Student: The target is large ribosomal subunit protein uL24, from candidate phyla bacteria: MFTVIKNTNLKKGDNVAVLAGKDKGKTGKVISVDRKTMRVTVEAINMHTRFEKKHTGKPGQKISFPAPMSASKLILVCPNCAKGTRIGHQILENGKKQRICKKCKKAI

The starting nanobody, numbered sequentially, is: QVQLVESGGGLVQAGGSLRLSCAASGFPIKYNIIYWYRQAPGKEREWVAAISTTGSNTEYADSVKGRFTISRDNAKNTVYLQMNSLKPEDTAVYYCYVYRGGGYWGQGTQVTVSA

Predicted structure:
Amino acid sequence: MFTVIKNTNLKKGDNVAVLAGKDKGKTGKVISVDRKTMRVTVEAINMHTRFEKKHTGKPGQKISFPAPMSASKLILVCPNCAKGTRIGHQILENGKKQRICKKCKKAI
Amino acid sequence: QVQLVESGGGLVQAGGSLRLSCAASGFPIKYNIIYWYRQAPGKEREWVAAISTTGSNTEYADSVKGRFTISRDNAKNTVYLQMNSLKPEDTAVYYCYVYRGGGYWGQGTQVTVSA
């Protein structure tokens, strides 16, 4: 049984690249992560449009926003080695869990 | 086809300034975060700065905060690194980098800061 291959360790502020779809090859910063759905909102990626109606005392306008997308379409760009990478973990001597780049093994 | 070419390096005295440029070709930079890295002799390459697709978010390594400013001009397909208050420790080859289906590095530009 497969669930979505989760990059459950993506965090707000991570720089990610899009692996597939209309935005393939684009990169952006993670704005938010919804861990219940494993969906990720990325700056300037998966842009959708809605209209704001005029009944707030302002003229109606078109609003563009990044919509949440599946984490499975994203890969972290490691800040240290600059490669697209999966996220691993190590347990520090104090027992706390730390994210590491699986390619260069440095903390992320 | 994706190419990055850095320029603007040189020799400068401590306390001086340089402005690096990274000219991109083969893709429009407006869709990609652009990075500066540097590598000093005998050291690992280290991250220096990053700039979001629109320029609205910039990030810096602690060692350069307040002294370096990254900027972009998407119409010219170019990213800049303004380096002020330079120190001998800033001596390195500076590389422009983009991740776009794989990683692409420029050839680098040498910055040398003399005491």

Tutor: All structures and binding effects here come from computation, not measurement.

Student: Is Asn57Ser with Tyr99Phe an improvement on the starting nanobody?

Tutor: Yes, a predicted improvement, and it becomes the working design. In CDR2, Ser57 hydrogen-bonds to target Lys29, whereas asparagine bonded to target Glu43. In CDR3, Phe99 keeps tyrosine's contacts with target Ala17, Val77, Lys83 and Gly84. That largely nonpolar patch may prefer a ring without a hydroxyl, though either change could be responsible.

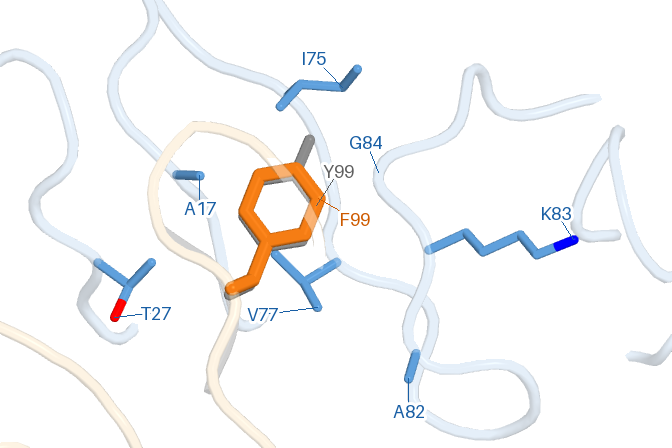
Tyr99Phe near target Ala17, Val77, Lys83 and Gly84, with the old side chain gray, the new one orange and the target blue. Here and below, any dashes link polar atoms that lie close in one sampled model; only those that persist from model to model count as bonds in the text.

Student: What is your verdict on Ser52Ile with Phe99Ile: help, hindrance or neither?

Tutor: A large predicted hindrance, with no reliable binding pose. Ser52 in CDR2 only grazes target Glu43, and isoleucine puts nonpolar bulk beside that acid. At 99, a branched chain may not cover the patch as the flat ring does.

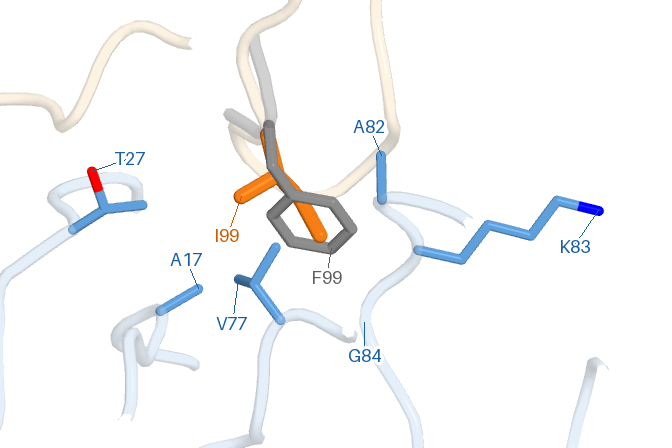
Phe99Ile near target Ala17, Val77, Lys83 and Gly84.

Student: Does Ser57Asp with Arg100Ile gain affinity?

Tutor: No, predicted affinity falls. Asp57 turns the hydrogen bond with target Lys29 into a salt bridge, but also sits near the negative target Glu43, which may offset the gain. Position 100 in CDR3 only brushes target Gly25 either way.

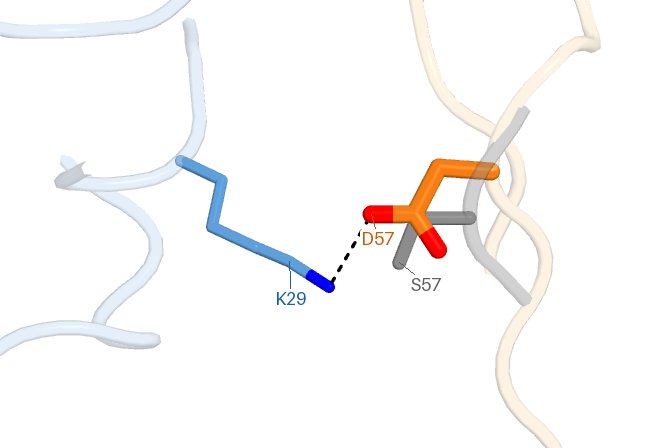
Ser57Asp beside target Lys29.

Student: Would you expect Ile33Leu with Phe99Tyr to destabilise the complex?

Tutor: Yes, it is likely destabilised. Leu33 in CDR1 still lies against target Asn15, Thr27 and Gly28 and keeps the backbone hydrogen bond to Thr27. Tyr99 also keeps its partners, so the contacts don't explain the loss.

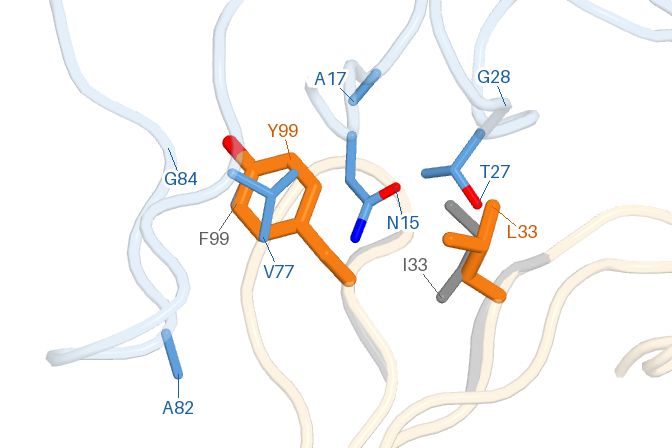
Phe99Tyr and Ile33Leu near target Asn15, Ala17, Thr27, Gly28 and Val77.

Student: Would Ile33Leu with Arg100Asn tighten or loosen the grip?

Tutor: Loosen it greatly, by prediction, leaving no dependable pose. Arg100 has little contact to lose, while Ile33 sits against the target strand carrying Thr27. Isoleucine branches next to the backbone and suits strand geometry better than leucine, which might matter, but leucine isn't tested alone.

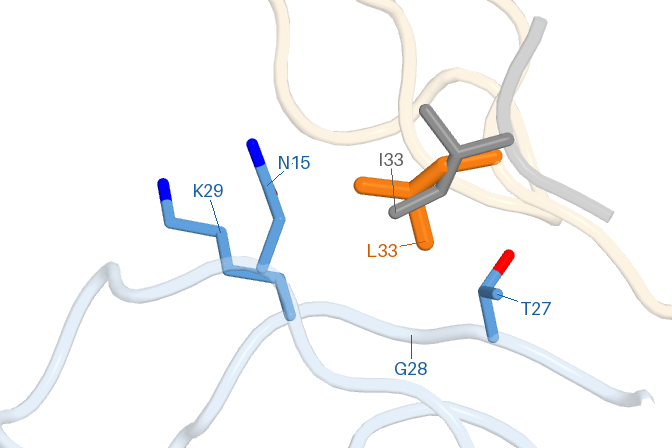
Ile33Leu beside target Asn15, Thr27, Gly28 and Lys29.

Student: Is Tyr97Asp with Phe99Trp an improvement on the working design?

Tutor: No, it is predicted to be a big step backward, without a trustworthy pose. Tyr97 in CDR3 rests on target Ala82 and hydrogen-bonds to its backbone. Aspartate puts a charge by that nonpolar side chain, and tryptophan may be too large at 99.

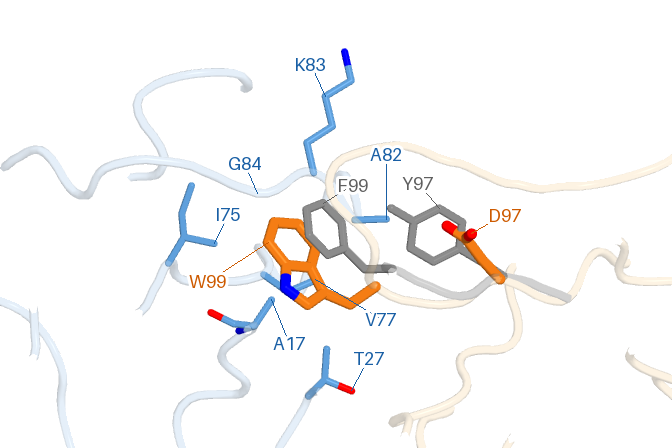
Phe99Trp and Tyr97Asp, overlaid on the earlier pose, near target Ala17, Val77 and Ala82.

Student: Do Tyr31Thr, Asn32Asp, Tyr35Lys and Phe99Leu together help or hinder?

Tutor: They hinder badly in the model, which finds no convincing pose. In CDR1, Tyr31 lies against target Lys26 and pairs backbones with Thr27, Asn32 bonds to the target Gly25 backbone, and Tyr35 skims target Asn15 and Val77. Losing three rings while adding two charges plausibly costs too much packing.

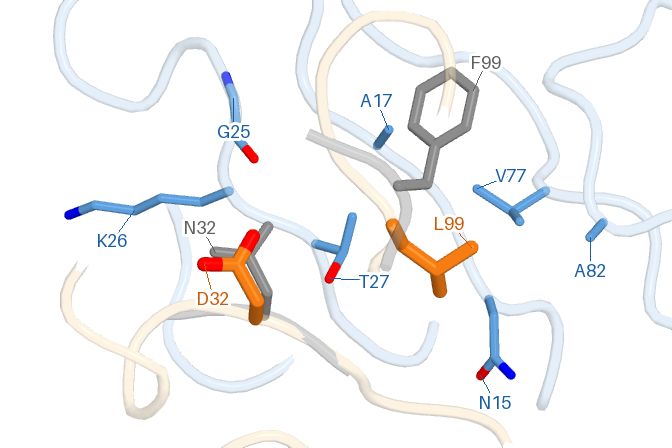
Phe99Leu and Asn32Asp, overlaid on the earlier pose, near target Ala17, Gly25, Lys26 and Val77.

Student: Do Tyr31Phe, Thr54Arg, Tyr97Trp and Phe99Tyr raise affinity?

Tutor: No, predicted affinity drops sharply and the pose becomes uncertain. Thr54 in CDR2 is just within reach of target Glu43, but offering that acid an arginine doesn't save this candidate. The ring swaps at target Lys26, Ala82 and the Val77 patch look conservative, and their effects can't be separated.

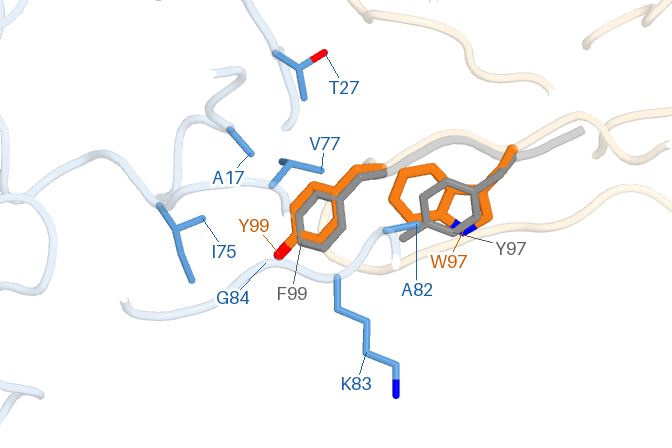
Phe99Tyr and Tyr97Trp near target Ala17, Val77, Ala82 and Lys83.

Student: Would Ile34Met with Thr58Pro destabilise the complex?

Tutor: No, it is likely stabilised, and this becomes the working design. Neither position, in CDR1 and CDR2 respectively, steadily touches the target before or after. Methionine might repack the nanobody's interior, or proline stiffen its backbone, but the contacts offer no explanation.

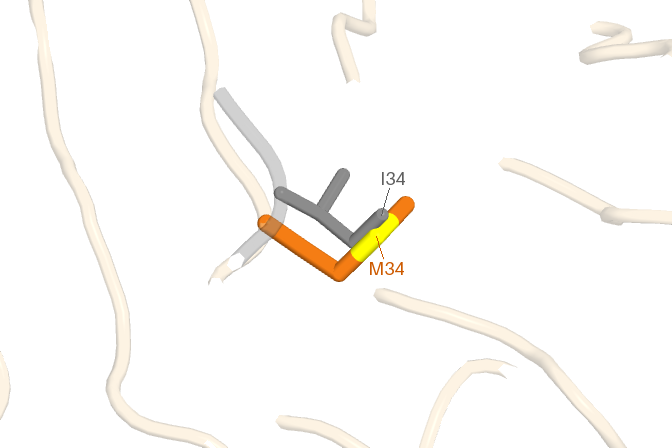
Ile34Met, with no target residue close enough to draw.

Student: Would Tyr35Asn, Ala50Ser, Phe99His and Gly101Leu tighten or loosen the grip?

Tutor: The prediction is a much looser grip. Leu101 in CDR3 gains packing against target Lys24 and Gly25, but the more polar His99 touches target Thr27 and Val77, giving up Ala17, Lys83 and Gly84. Asn35 loses its light touch on target Val77, and Ser50 its touch on target Asn15. The added packing apparently cannot compensate.

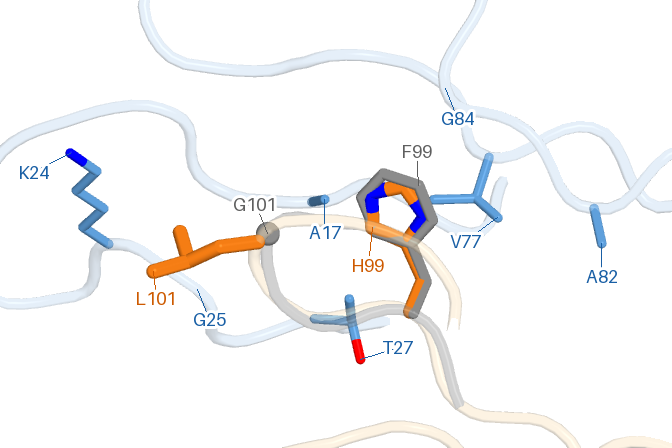
Phe99His and Gly101Leu near target Lys24, Gly25, Thr27 and Val77.

Student: Is Tyr31Ser with Ile33Gln an improvement?

Tutor: No, a major predicted setback, with no settled pose. Both original residues make backbone hydrogen bonds to target Thr27. Serine and glutamine could still do that, so the likelier cost is losing the ring against target Lys26 and the nonpolar fit over Thr27 and Gly28.

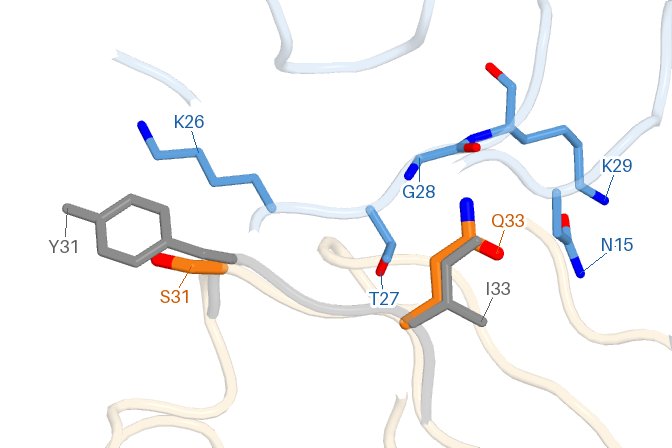
Ile33Gln and Tyr31Ser, overlaid on the earlier pose, near target Asn15, Lys26, Thr27 and Gly28.

Student: And your verdict on Ala50Gln with Glu59Val?

Tutor: A predicted hindrance. Gln50 and the nanobody's Tyr35 both gain hydrogen bonds to target Asn15. However, Val59 in CDR2 loses glutamate's salt bridge to target Lys29 and makes no steady contact, suggesting that the charge pair is worth more than the new bonds.

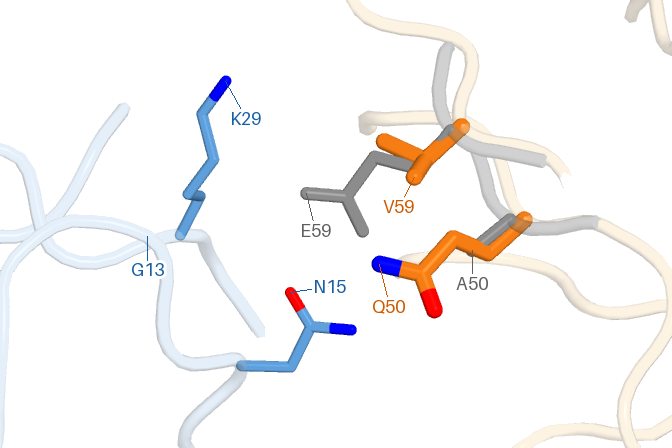
Glu59Val and Ala50Gln near target Gly13, Asn15 and Lys29.

Student: Do Asn32Phe, Ile33Val, Tyr97Met and Gly102Arg gain affinity?

Tutor: Yes, predicted affinity improves, and all four enter the working design. Phe32 trades a hydrogen bond to the target Gly25 backbone for packing on Lys26, whose long carbon chain suits a ring. Val33 keeps isoleucine's contacts and its branching next to the backbone. Met97 stays on target Ala82 without the hydrogen bond, and Arg102 makes no steady contact.

Elsewhere, framework Tyr37 shifts its packing from target Ala82 to Pro79, framework Trp47 joins it there, and Ser52 settles against target Lys29. Better packing may explain the gain, but no single change can be credited.

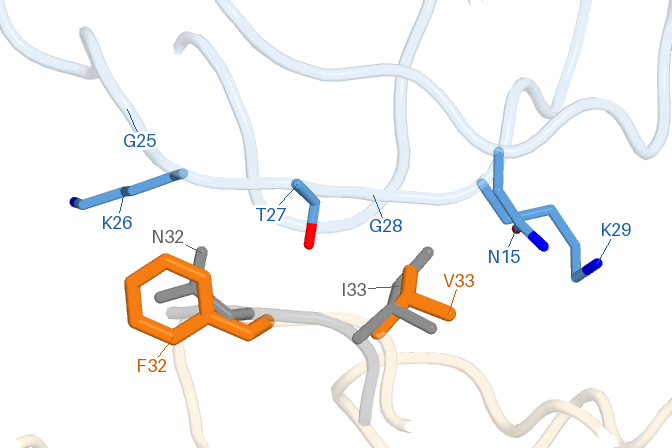
Ile33Val and Asn32Phe near target Asn15, Gly25, Lys26, Thr27 and Gly28.

Student: Would Tyr31Ser, Tyr35Arg, Ser52Gly and Phe99Tyr destabilise the complex?

Tutor: Yes, severe destabilisation is predicted, despite new hydrogen bonds. Arg35 bonds to target Asn15 and the backbones of Val77 and Cys78, while the nanobody's Thr53 and Thr54 backbones bond to target Glu43. Ser31 and Tyr99 keep their partners.

However, Gly52 loses serine's packing on target Lys29 and its bond to Glu43, Trp47 leaves target Pro79, and Glu59 loses a bond to target Asn15. Those losses, or the cost of burying arginine, may dominate.

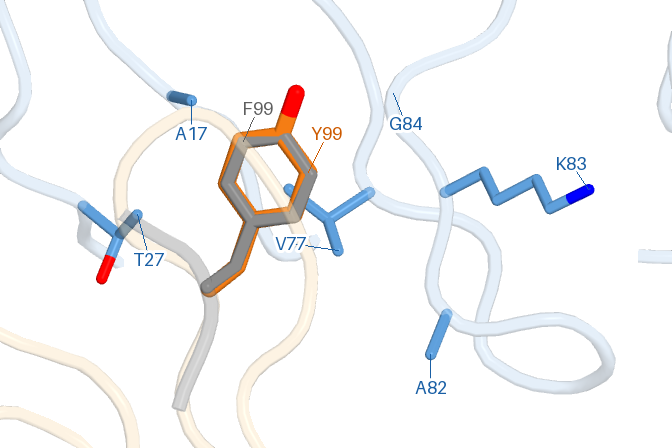
Phe99Tyr near target Ala17, Thr27, Val77, Lys83 and Gly84.

Student: Would Phe32Thr, Thr53Tyr, Ser57Trp and Glu59Gln tighten or loosen the grip?

Tutor: Loosen it a great deal in the model, with no credible pose. The changes remove a ring from target Lys26 and neutralise the salt-bridge partner of target Lys29. They may also crowd CDR2, where small residues sit by target Lys29 and Glu43.

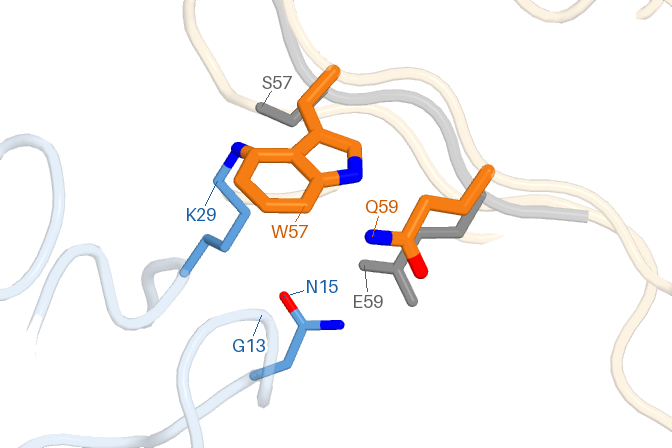
Glu59Gln and Ser57Trp near target Gly13, Asn15 and Lys29.

Student: Is Phe32Tyr with Ser57Asp an improvement?

Tutor: No, it is predicted to be on par, so the working design stands. Tyr32 rests on target Lys26 as phenylalanine does, and Asp57 lies against target Lys29 like serine, with no salt bridge this time. Thr53 gains bonds to target Thr27 and Glu43, and Glu59 adds packing on Lys29, without evident net benefit.

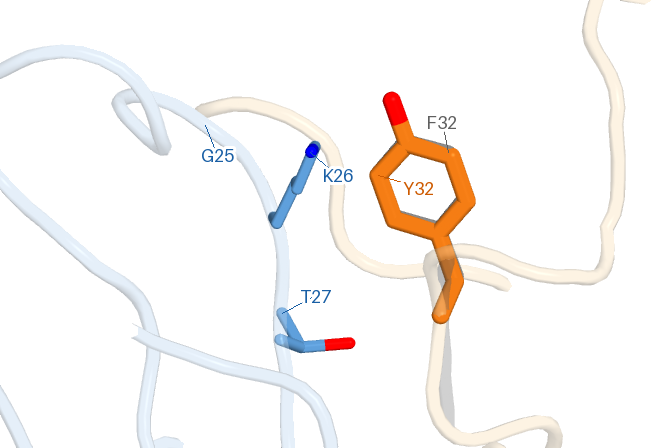
Phe32Tyr beside target Gly25, Lys26 and Thr27.

Student: Is Tyr31Gly with Gly103Val a help, a hindrance or neither?

Tutor: A strong predicted hindrance, leaving the pose unresolved. Glycine removes the ring from target Lys26 and may make the backbone that pairs with target Thr27 too flexible. Gly103 in CDR3 grazes target Ala82, where valine may lack room.

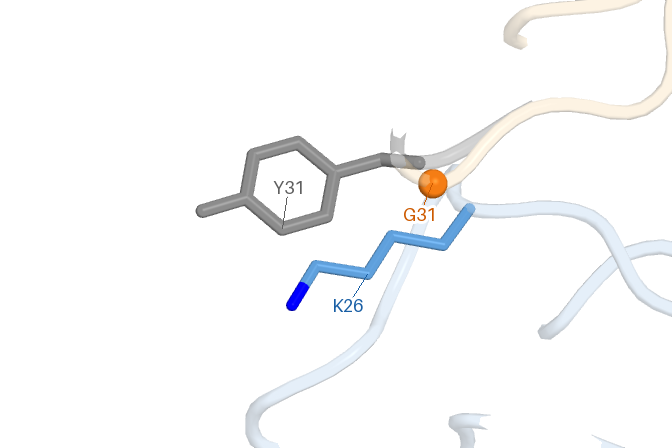
Tyr31Gly, overlaid on the earlier pose, beside target Lys26.

Student: Does Phe32Trp with Val33Leu gain affinity?

Tutor: No, computed affinity falls steeply, and no reliable pose emerges. Both changes add bulk against the target stretch from Lys26 to Gly28. Every candidate with Leu33 fares worse, although each carries another change too.

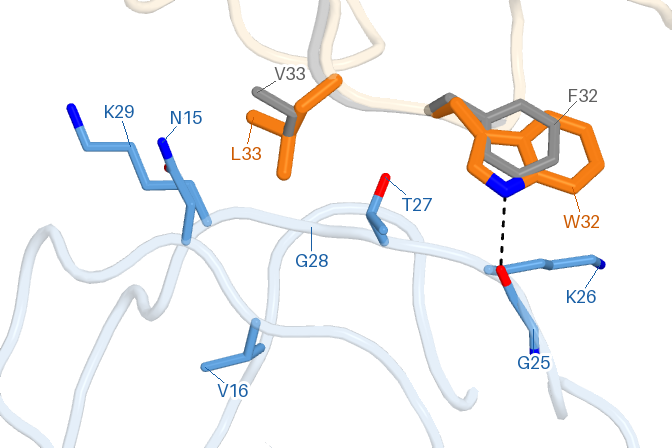
Val33Leu and Phe32Trp near target Asn15, Lys26, Thr27 and Gly28.

Student: Which design is best overall?

Tutor: The one carrying Asn32Phe, Ile33Val, Ile34Met, Asn57Ser, Thr58Pro, Tyr97Met, Tyr99Phe and Gly102Arg. It is predicted to bind far better than the start, with a confidently modelled interface: QVQLVESGGGLVQAGGSLRLSCAASGFPIKYFVMYWYRQAPGKEREWVAAISTTGSSPEYADSVKGRFTISRDNAKNTVYLQMNSLKPEDTAVYYCMVFRGRGYWGQGTQVTVSA

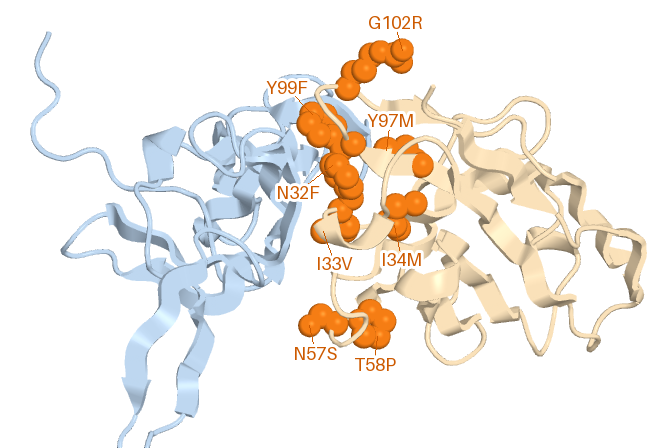
The final complex, with the target pale blue, the nanobody pale orange and side chains that differ from the start as orange spheres.

Student: So what does this target want from a binder?

Tutor: The predictions favor close packing supported by a few polar contacts. In CDR1, they favor Tyr31 and phenylalanine or tyrosine at 32 against target Lys26, valine or isoleucine at 33, and backbone pairing with target Thr27. In CDR3, they favor Phe99 over the patch around target Ala17 and Val77, with Met97 and framework Trp105 on target Ala82. Framework Tyr37 and Trp47 cover target Pro79.

Among polar contacts, they favor Glu59 paired with target Lys29, framework Glu44 paired with target Lys106, and the small hydroxyl side chains of Ser52, Thr54 and Ser56 around target Glu43.

They disfavor replacing Tyr31 or Phe99, putting leucine or glutamine at 33, removing the charge at 59 and adding bulk to CDR2, though all these lessons come from combined changes. Extra hydrogen bonds alone don't ensure better predicted binding.